Shaping a minibinder against S-adenosylmethionine decarboxylase

A helical surface that mixes hydrophobic and charged side chains poses a double chemical problem. A binder must shield the nonpolar groups from water, while offering partners to any polar groups it covers. The site considered here, on S-adenosylmethionine decarboxylase from Bacteroidota, is such a surface, with leucines, alanines and a tyrosine among acidic and hydroxyl-bearing residues. Nothing is measured in the laboratory: every structure and every outcome is a computed prediction.

Target sequence: MSNIYKEGLHILATLKEVAMDKLSTYESFALLIQALITAHDLKDLGSVFHNFEGGGFTAVVCLSESHISIHTWPEYALLNMDIYLSNFSRVNDAVVEQLFAALQDYFGGVVHDLVKVKR

Starting design, a helical minibinder of 78 residues: NEVEELEEELEEILPEVKERGKEFIRKRRAGTLTSQETDDFIDLAIEAVKLLIALRDSSPYFREWRSEFKDILDAVRQ

This is the structural model for those sequences.
């Protein structure tokens, strides 16, 4: 077995022009994330979800293969997200792309500041 | 009515999510999934989630639907 570190795919993005009902509270997002984690056979090691007073939420999903995070800003109609999965146990680059596509479909809006890096 | 129609749709789709989900996870673990099979199952799972979200504030049975959905997700991963 090679001792070489295999870089994972990390997607960072801002979605703009997102509807308020998608940005205000985490409960619907949490249902979606549960389905996606199951569908991709990912292991949730712990998640933190928090609704801010006045609207907006933040979420961090800690996975055995890395993480997903979201932070919404209803006052700017936007959210920032990042999705990172390691390639240690299996190749997950396609899963990262599929997670991004599913979250983009759920939130709607326009993709902005999209960065894809291997790390 | 509209709520009842959504509940009927969810009742039809959840067994499908369970059955297809077990086969999907088996194939995923075996490395035999195609791109089309992946897209098809993810779409099905998201459809179920959209129905749950639509029923969250309108169905008196939402808690039961959510519980069934969670049980299905657990069963799929066995």
């Amino acid at each position: 077995m090679s001792n070489i570190y295999k870089e994972g795919l990390h997607i960072l993005a801002t979605l703009k022009e997102v509807a308020m009902d998608k940005l205000s509270t985490y409960e619907s997002f949490a249902l979606l994330i549960q389905a996606l984690i199951t569908a991709h056979d990912l292991k949730d090691l712990g998640s933190v979800f928090h609704n801010f007073e006045g609207g907006g939420f933040t979420a961090v999903v800690c996975l055995s293969e890395s993480h997903i995070s979201i932070h919404t800003w209803p006052e700017y109609a936007l959210l920032n997200m990042d999705i990172y999965l390691s390639n240690f146990s299996r190749v997950n680059d396609a899963v990262v792309e599929q997670l991004f596509a599913a979250l983009q479909d759920y939130f709607g809006g326009v993709v902005h500041d999209l960065v894809k890096v291997k790390r | 009515n509209e709520v009842e129609e959504l509940e009927e749709e969810l009742e039809e789709i959840l067994p499908e999510v369970k059955e297809r989900g077990k086969e999907f996870i088996r194939k995923r673990r075996a490395g035999t999934l195609t791109s089309q099979e992946t897209d098809d199952f993810i779409d099905l799972a998201i459809e179920a989630v959209k129905l749950l979200i639509a029923l969250r504030d309108s169905s008196p049975y939402f808690r039961e639907w959510r519980s069934e959905f969670k049980d299905i997700l657990d069963a799929v991963r066995q």

Each variant makes one replacement in the running best, which at first is the starting design.

The replacement p.Val49Ser, in binder helix 2, is predicted to bind worse. Valine rests against target Leu31 and Leu32, whereas the serine variant has no reliable placement on the target. A small hydroxyl side chain is probably a poor partner for these leucines.

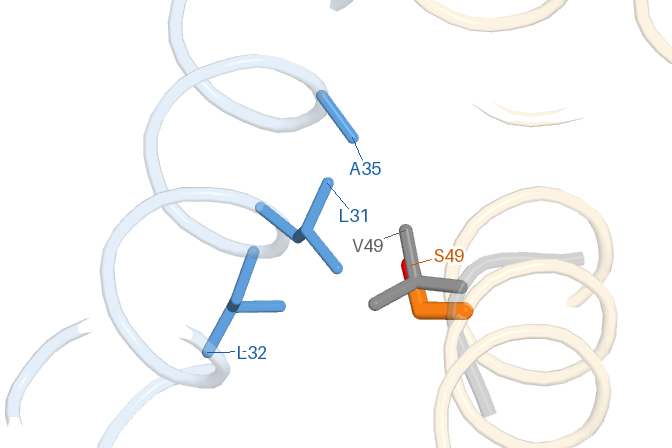
Close-up of p.Val49Ser on the earlier pose, with the old side chain gray, the new one orange, and target Leu31, Leu32 and Ala35 blue. In every panel, a dashed line is a polar contact in that particular model; the text follows the consensus of the predictions, so the two can differ.

In helix 3, p.Leu73Trp is predicted to bind far worse. Leucine lies across target Gln34, Ala35 and Thr38, and with tryptophan the docking becomes uncertain. The indole ring may be too bulky to sit against this helix.

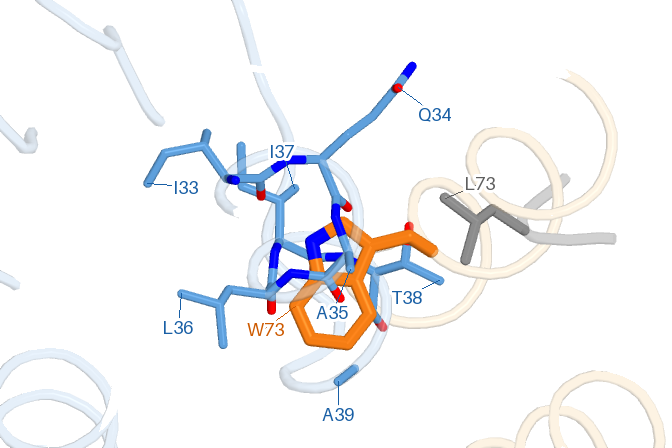
The p.Leu73Trp variant on the earlier pose, with target residues Ile33 through Ala39.

Predicted binding is worse with p.Arg28Gln, in helix 1. Arginine touches target His40 but also approaches the positive charge of target Arg90. Glutamine would remove that repulsion, yet no dependable complex emerges, suggesting that arginine's reach or charge is worth more than it costs.

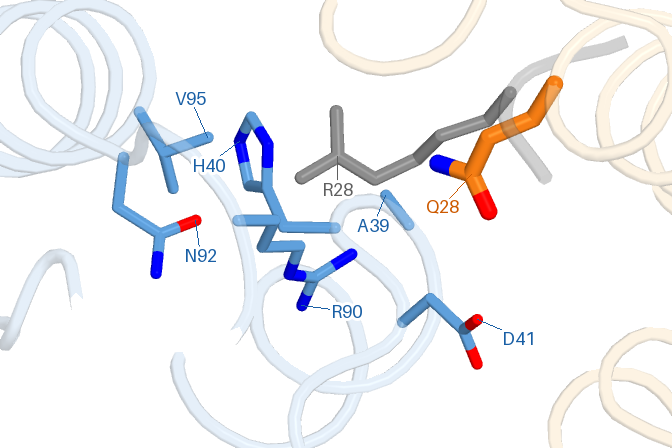
The p.Arg28Gln variant on the earlier pose, near target His40, Asp41 and Arg90.

The charge reversal p.Arg77Glu, in helix 3, is predicted to bind far better and becomes the running best. Arginine touches target Thr38, forms a salt bridge with target Asp41 and hydrogen bonds to the backbone of target Leu42. Glutamate keeps only Thr38 as a partner, now with a hydrogen bond, and the binder shifts.

In the new pose, binder Arg28 leaves target His40 and Arg90, pairs with target Asp41 and hydrogen bonds to the backbone of target Thr38. Binder Ile42 gains contact with target Leu36, while binder Ile25 loses target Asp41. The benefit plausibly comes from this rearrangement, in which Arg28 exchanges a repulsive neighbor for an attractive one.

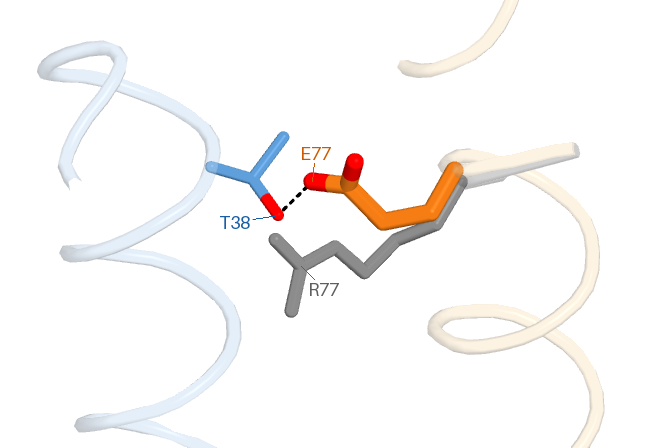
The p.Arg77Glu replacement beside target Thr38, with the old binder laid onto the new pose.

With p.Ala45Arg, in helix 2, the design is predicted to bind far worse. Alanine only grazes target Ala35, and the arginine variant finds no settled orientation. A light contact need not mean there is room for a long, charged side chain.

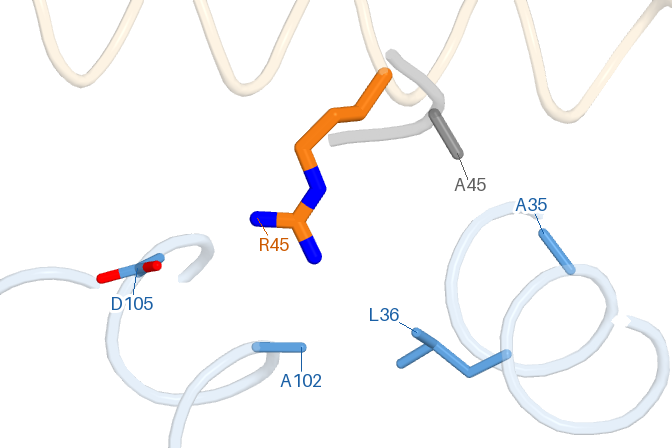
The p.Ala45Arg replacement with target Ala35, Leu36, Ala102 and Asp105.

The p.Ile42Val variant, in helix 2, is predicted to bind better and is carried forward. Isoleucine touches target Leu36, Ala39 and His40, while valine retains only Leu36. Elsewhere, binder Ile53 gains contact with target Lys22. Removing one carbon may let the helix settle more comfortably while keeping the position hydrophobic.

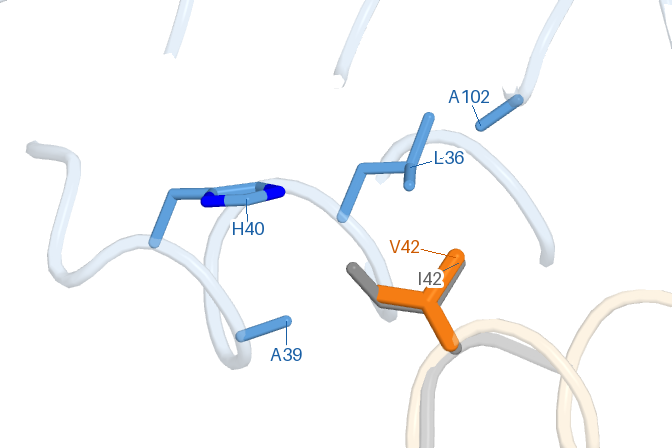
The p.Ile42Val replacement with target Leu36, Ala39, His40 and Ala102.

Also in helix 2, p.Asp39Glu is predicted to bind far worse. Neither acidic side chain makes a persistent contact with the target, so the contacts do not explain this loss.

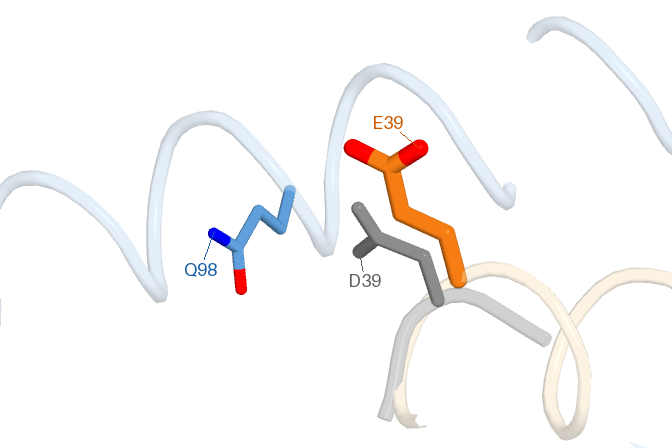
The p.Asp39Glu replacement with target Gln98.

The replacement p.Arg56Thr, further along helix 2, makes predicted binding much worse. In the running best, arginine hydrogen bonds to target Ser24 and Thr25, but the threonine variant cannot be placed reliably. Threonine can also form hydrogen bonds, though it is probably too short to reach these partners.

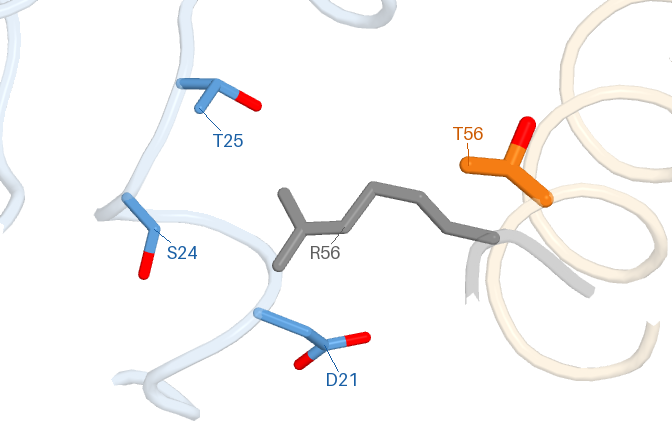
The p.Arg56Thr replacement with target Asp21, Ser24 and Thr25.

Back in the middle of helix 2, p.Ala45Leu is predicted to bind far worse. Alanine's glancing contact with target Ala35 gives way to an ill-defined complex. Since both a charged and a hydrophobic side chain fare badly here, size is the likely common cause.

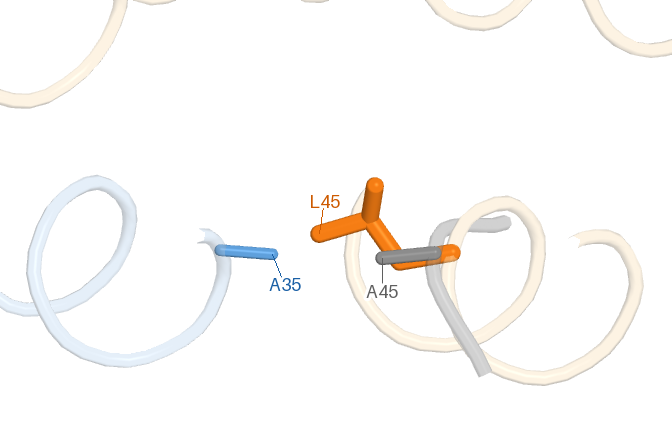
The p.Ala45Leu variant on the earlier pose, beside target Ala35.

For p.Leu52Phe, in the same helix, binding is predicted to be much worse. Leucine just brushes target Ser28 and Leu31, and phenylalanine leaves the binding mode unresolved. The rigid ring may crowd either the interface or the binder's own core.

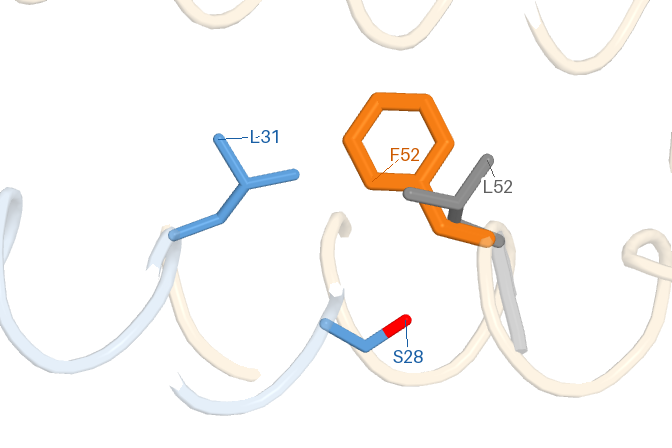
The p.Leu52Phe replacement with target Ser28 and Leu31.

The p.Val49Glu variant is predicted to bind far worse. This helix 2 valine now sits against target Ser28, Leu32 and Tyr106, and no convincing complex forms with glutamate. Burying a carboxylate is costly, and together with the serine result this suggests that the position needs a nonpolar side chain.

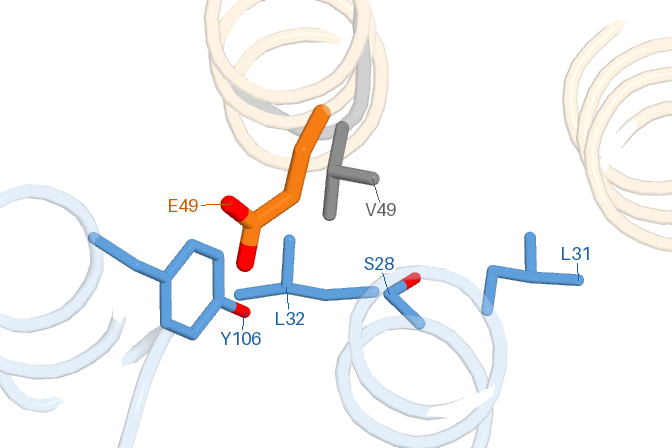
The p.Val49Glu variant on the earlier pose, with target Ser28, Leu31, Leu32 and Tyr106.

In helix 3, p.Phe69Leu is predicted to bind much worse. Phenylalanine lies against target Leu31, whereas the leucine variant docks uncertainly. Hydrophobicity alone seems insufficient, and the ring's reach or flat face may be needed.

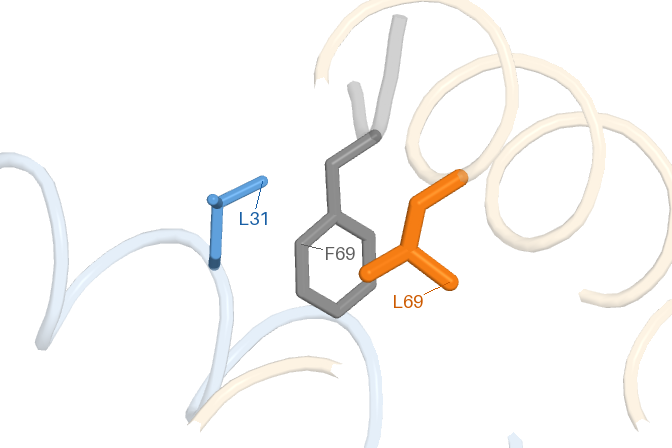
The p.Phe69Leu replacement beside target Leu31.

With p.Phe24Gly, in helix 1, the design is predicted to bind better and becomes the running best. Phenylalanine touches target Ala39, while glycine has no lasting contact with the target. Binder Phe41 gains contact with target Ala35, and binder Ile53 loses target Lys22. Removing one ring may allow the other to seat more fully against the target helix.

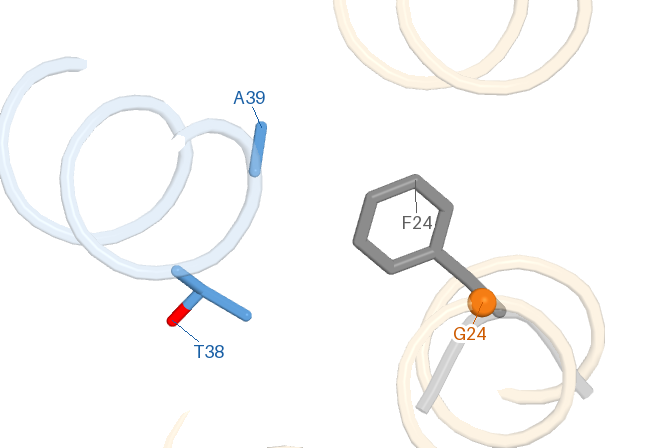
The p.Phe24Gly replacement with target Thr38 and Ala39.

The helix 2 replacement p.Lys50Tyr is predicted to bind far worse. Lysine forms a salt bridge with target Asp105, hydrogen bonds to that residue's backbone and lies against target Tyr106. The tyrosine variant has no dependable pose, probably because a neutral ring cannot reproduce the charge pairing.

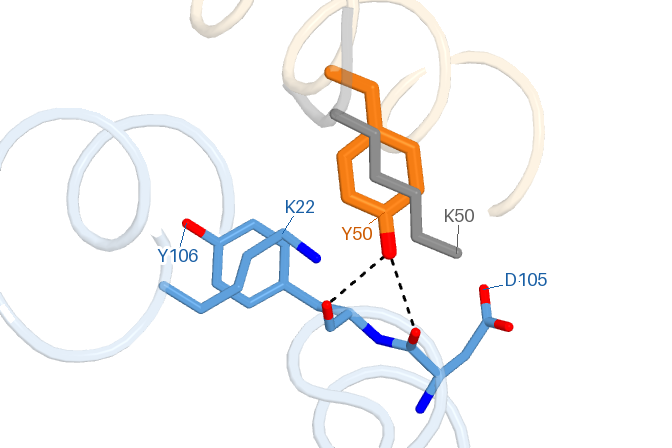
The p.Lys50Tyr replacement with target Lys22, Asp105 and Tyr106.

With p.Asp74Thr, in helix 3, predicted binding is much worse. Both aspartate and threonine hydrogen bond to target Gln34, so the contacts leave the result unexplained.

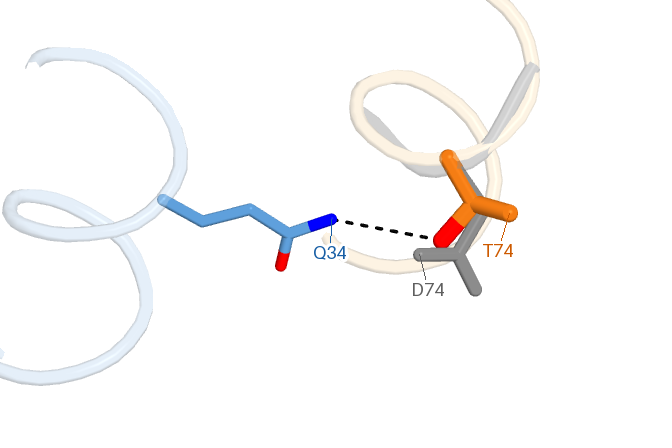
The p.Asp74Thr replacement beside target Gln34.

At the neighboring position, p.Leu73Asn is predicted to bind far worse. Leucine now covers target Leu31, Gln34 and Ala35, and polar asparagine leaves the binder without a clear placement. Taken with the tryptophan result, this points to a need for both moderate size and nonpolar character.

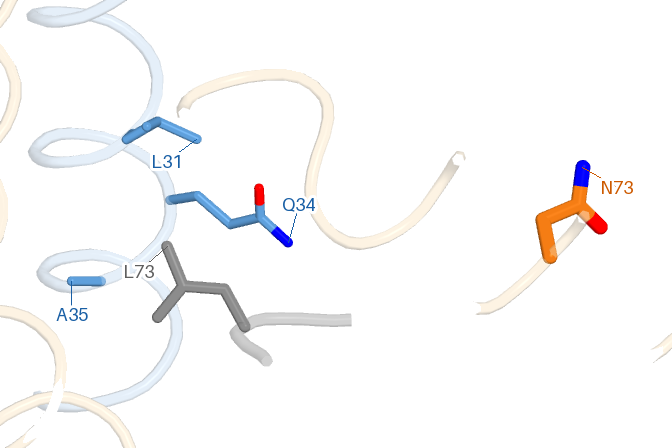
The p.Leu73Asn variant on the earlier pose, with target Leu31, Gln34 and Ala35.

The reversion p.Glu77Arg, in helix 3, is predicted to bind far worse. Arginine still touches target Thr38 but lacks glutamate's hydrogen bond. Binder Arg28 loses its links to target Asp41 and the target Thr38 backbone, and again approaches target Arg90. Binder Phe41 also loses target Ala35. These changes support the inference that Glu77 acts partly by leaving Arg28 better placed.

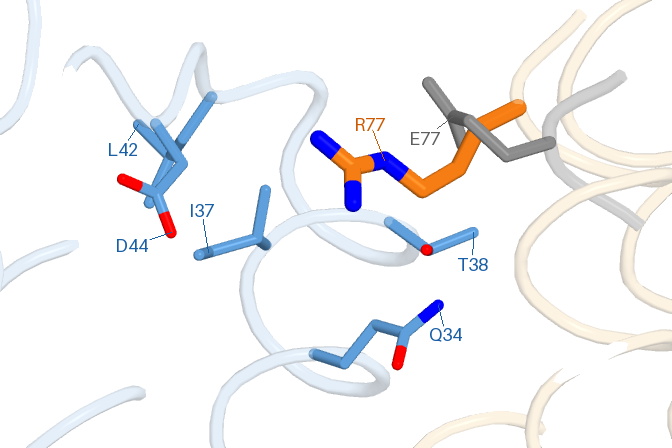
The p.Glu77Arg replacement with target Gln34, Ile37, Thr38, Leu42 and Asp44.

For p.Phe41Leu, in helix 2, binding is predicted to be far worse. Phenylalanine spans target Ala35 and Ala39, while the leucine variant yields no trustworthy arrangement. The small alanines probably leave a shallow patch that a broad ring covers better.

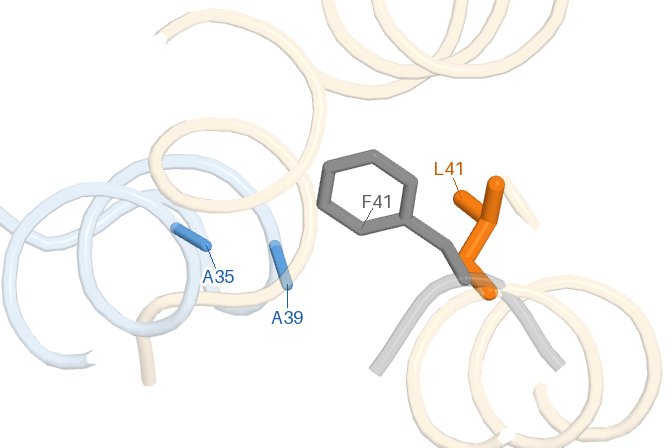
The p.Phe41Leu variant on the earlier pose, with target Ala35 and Ala39.

The overall best design carries p.Phe24Gly, p.Ile42Val and p.Arg77Glu. Its interface is modelled with confidence, and it is predicted to bind far better than the starting design.

Final sequence: NEVEELEEELEEILPEVKERGKEGIRKRRAGTLTSQETDDFVDLAIEAVKLLIALRDSSPYFREWRSEFKDILDAVEQ

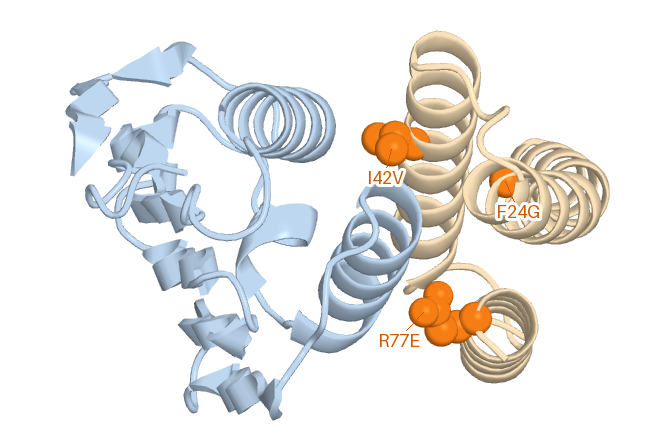
The whole final complex, with the target pale blue, the binder pale orange and the side chains that differ from the start as orange spheres.

The predictions favor a closely fitted hydrophobic center. Binder Val49 supplies a nonpolar partner for target Leu32 and Tyr106, and binder Leu73 a medium-sized one for target Leu31, Gln34 and Ala35. Aromatic rings are preferred at binder Phe41, over target Ala35 and Ala39, and at binder Phe69, against target Leu31. Smaller side chains are favored at binder positions 24, 42 and 45.

Around that center, the predictions favor long, positive side chains: binder Arg28 for target Asp41, binder Lys50 for target Asp105, and binder Arg56 for target Ser24 and Thr25. Acidic binder Asp74 and Glu77 are the preferred hydrogen bond partners for target Gln34 and Thr38, and binder Asp39 is best retained, although the reason is unclear. The binder changes they disfavor are added bulk at 45, 52 or 73, polar groups at 49 or 73, loss of the rings at 41 or 69, loss of the basic side chains at 28, 50 or 56, and arginine at 77.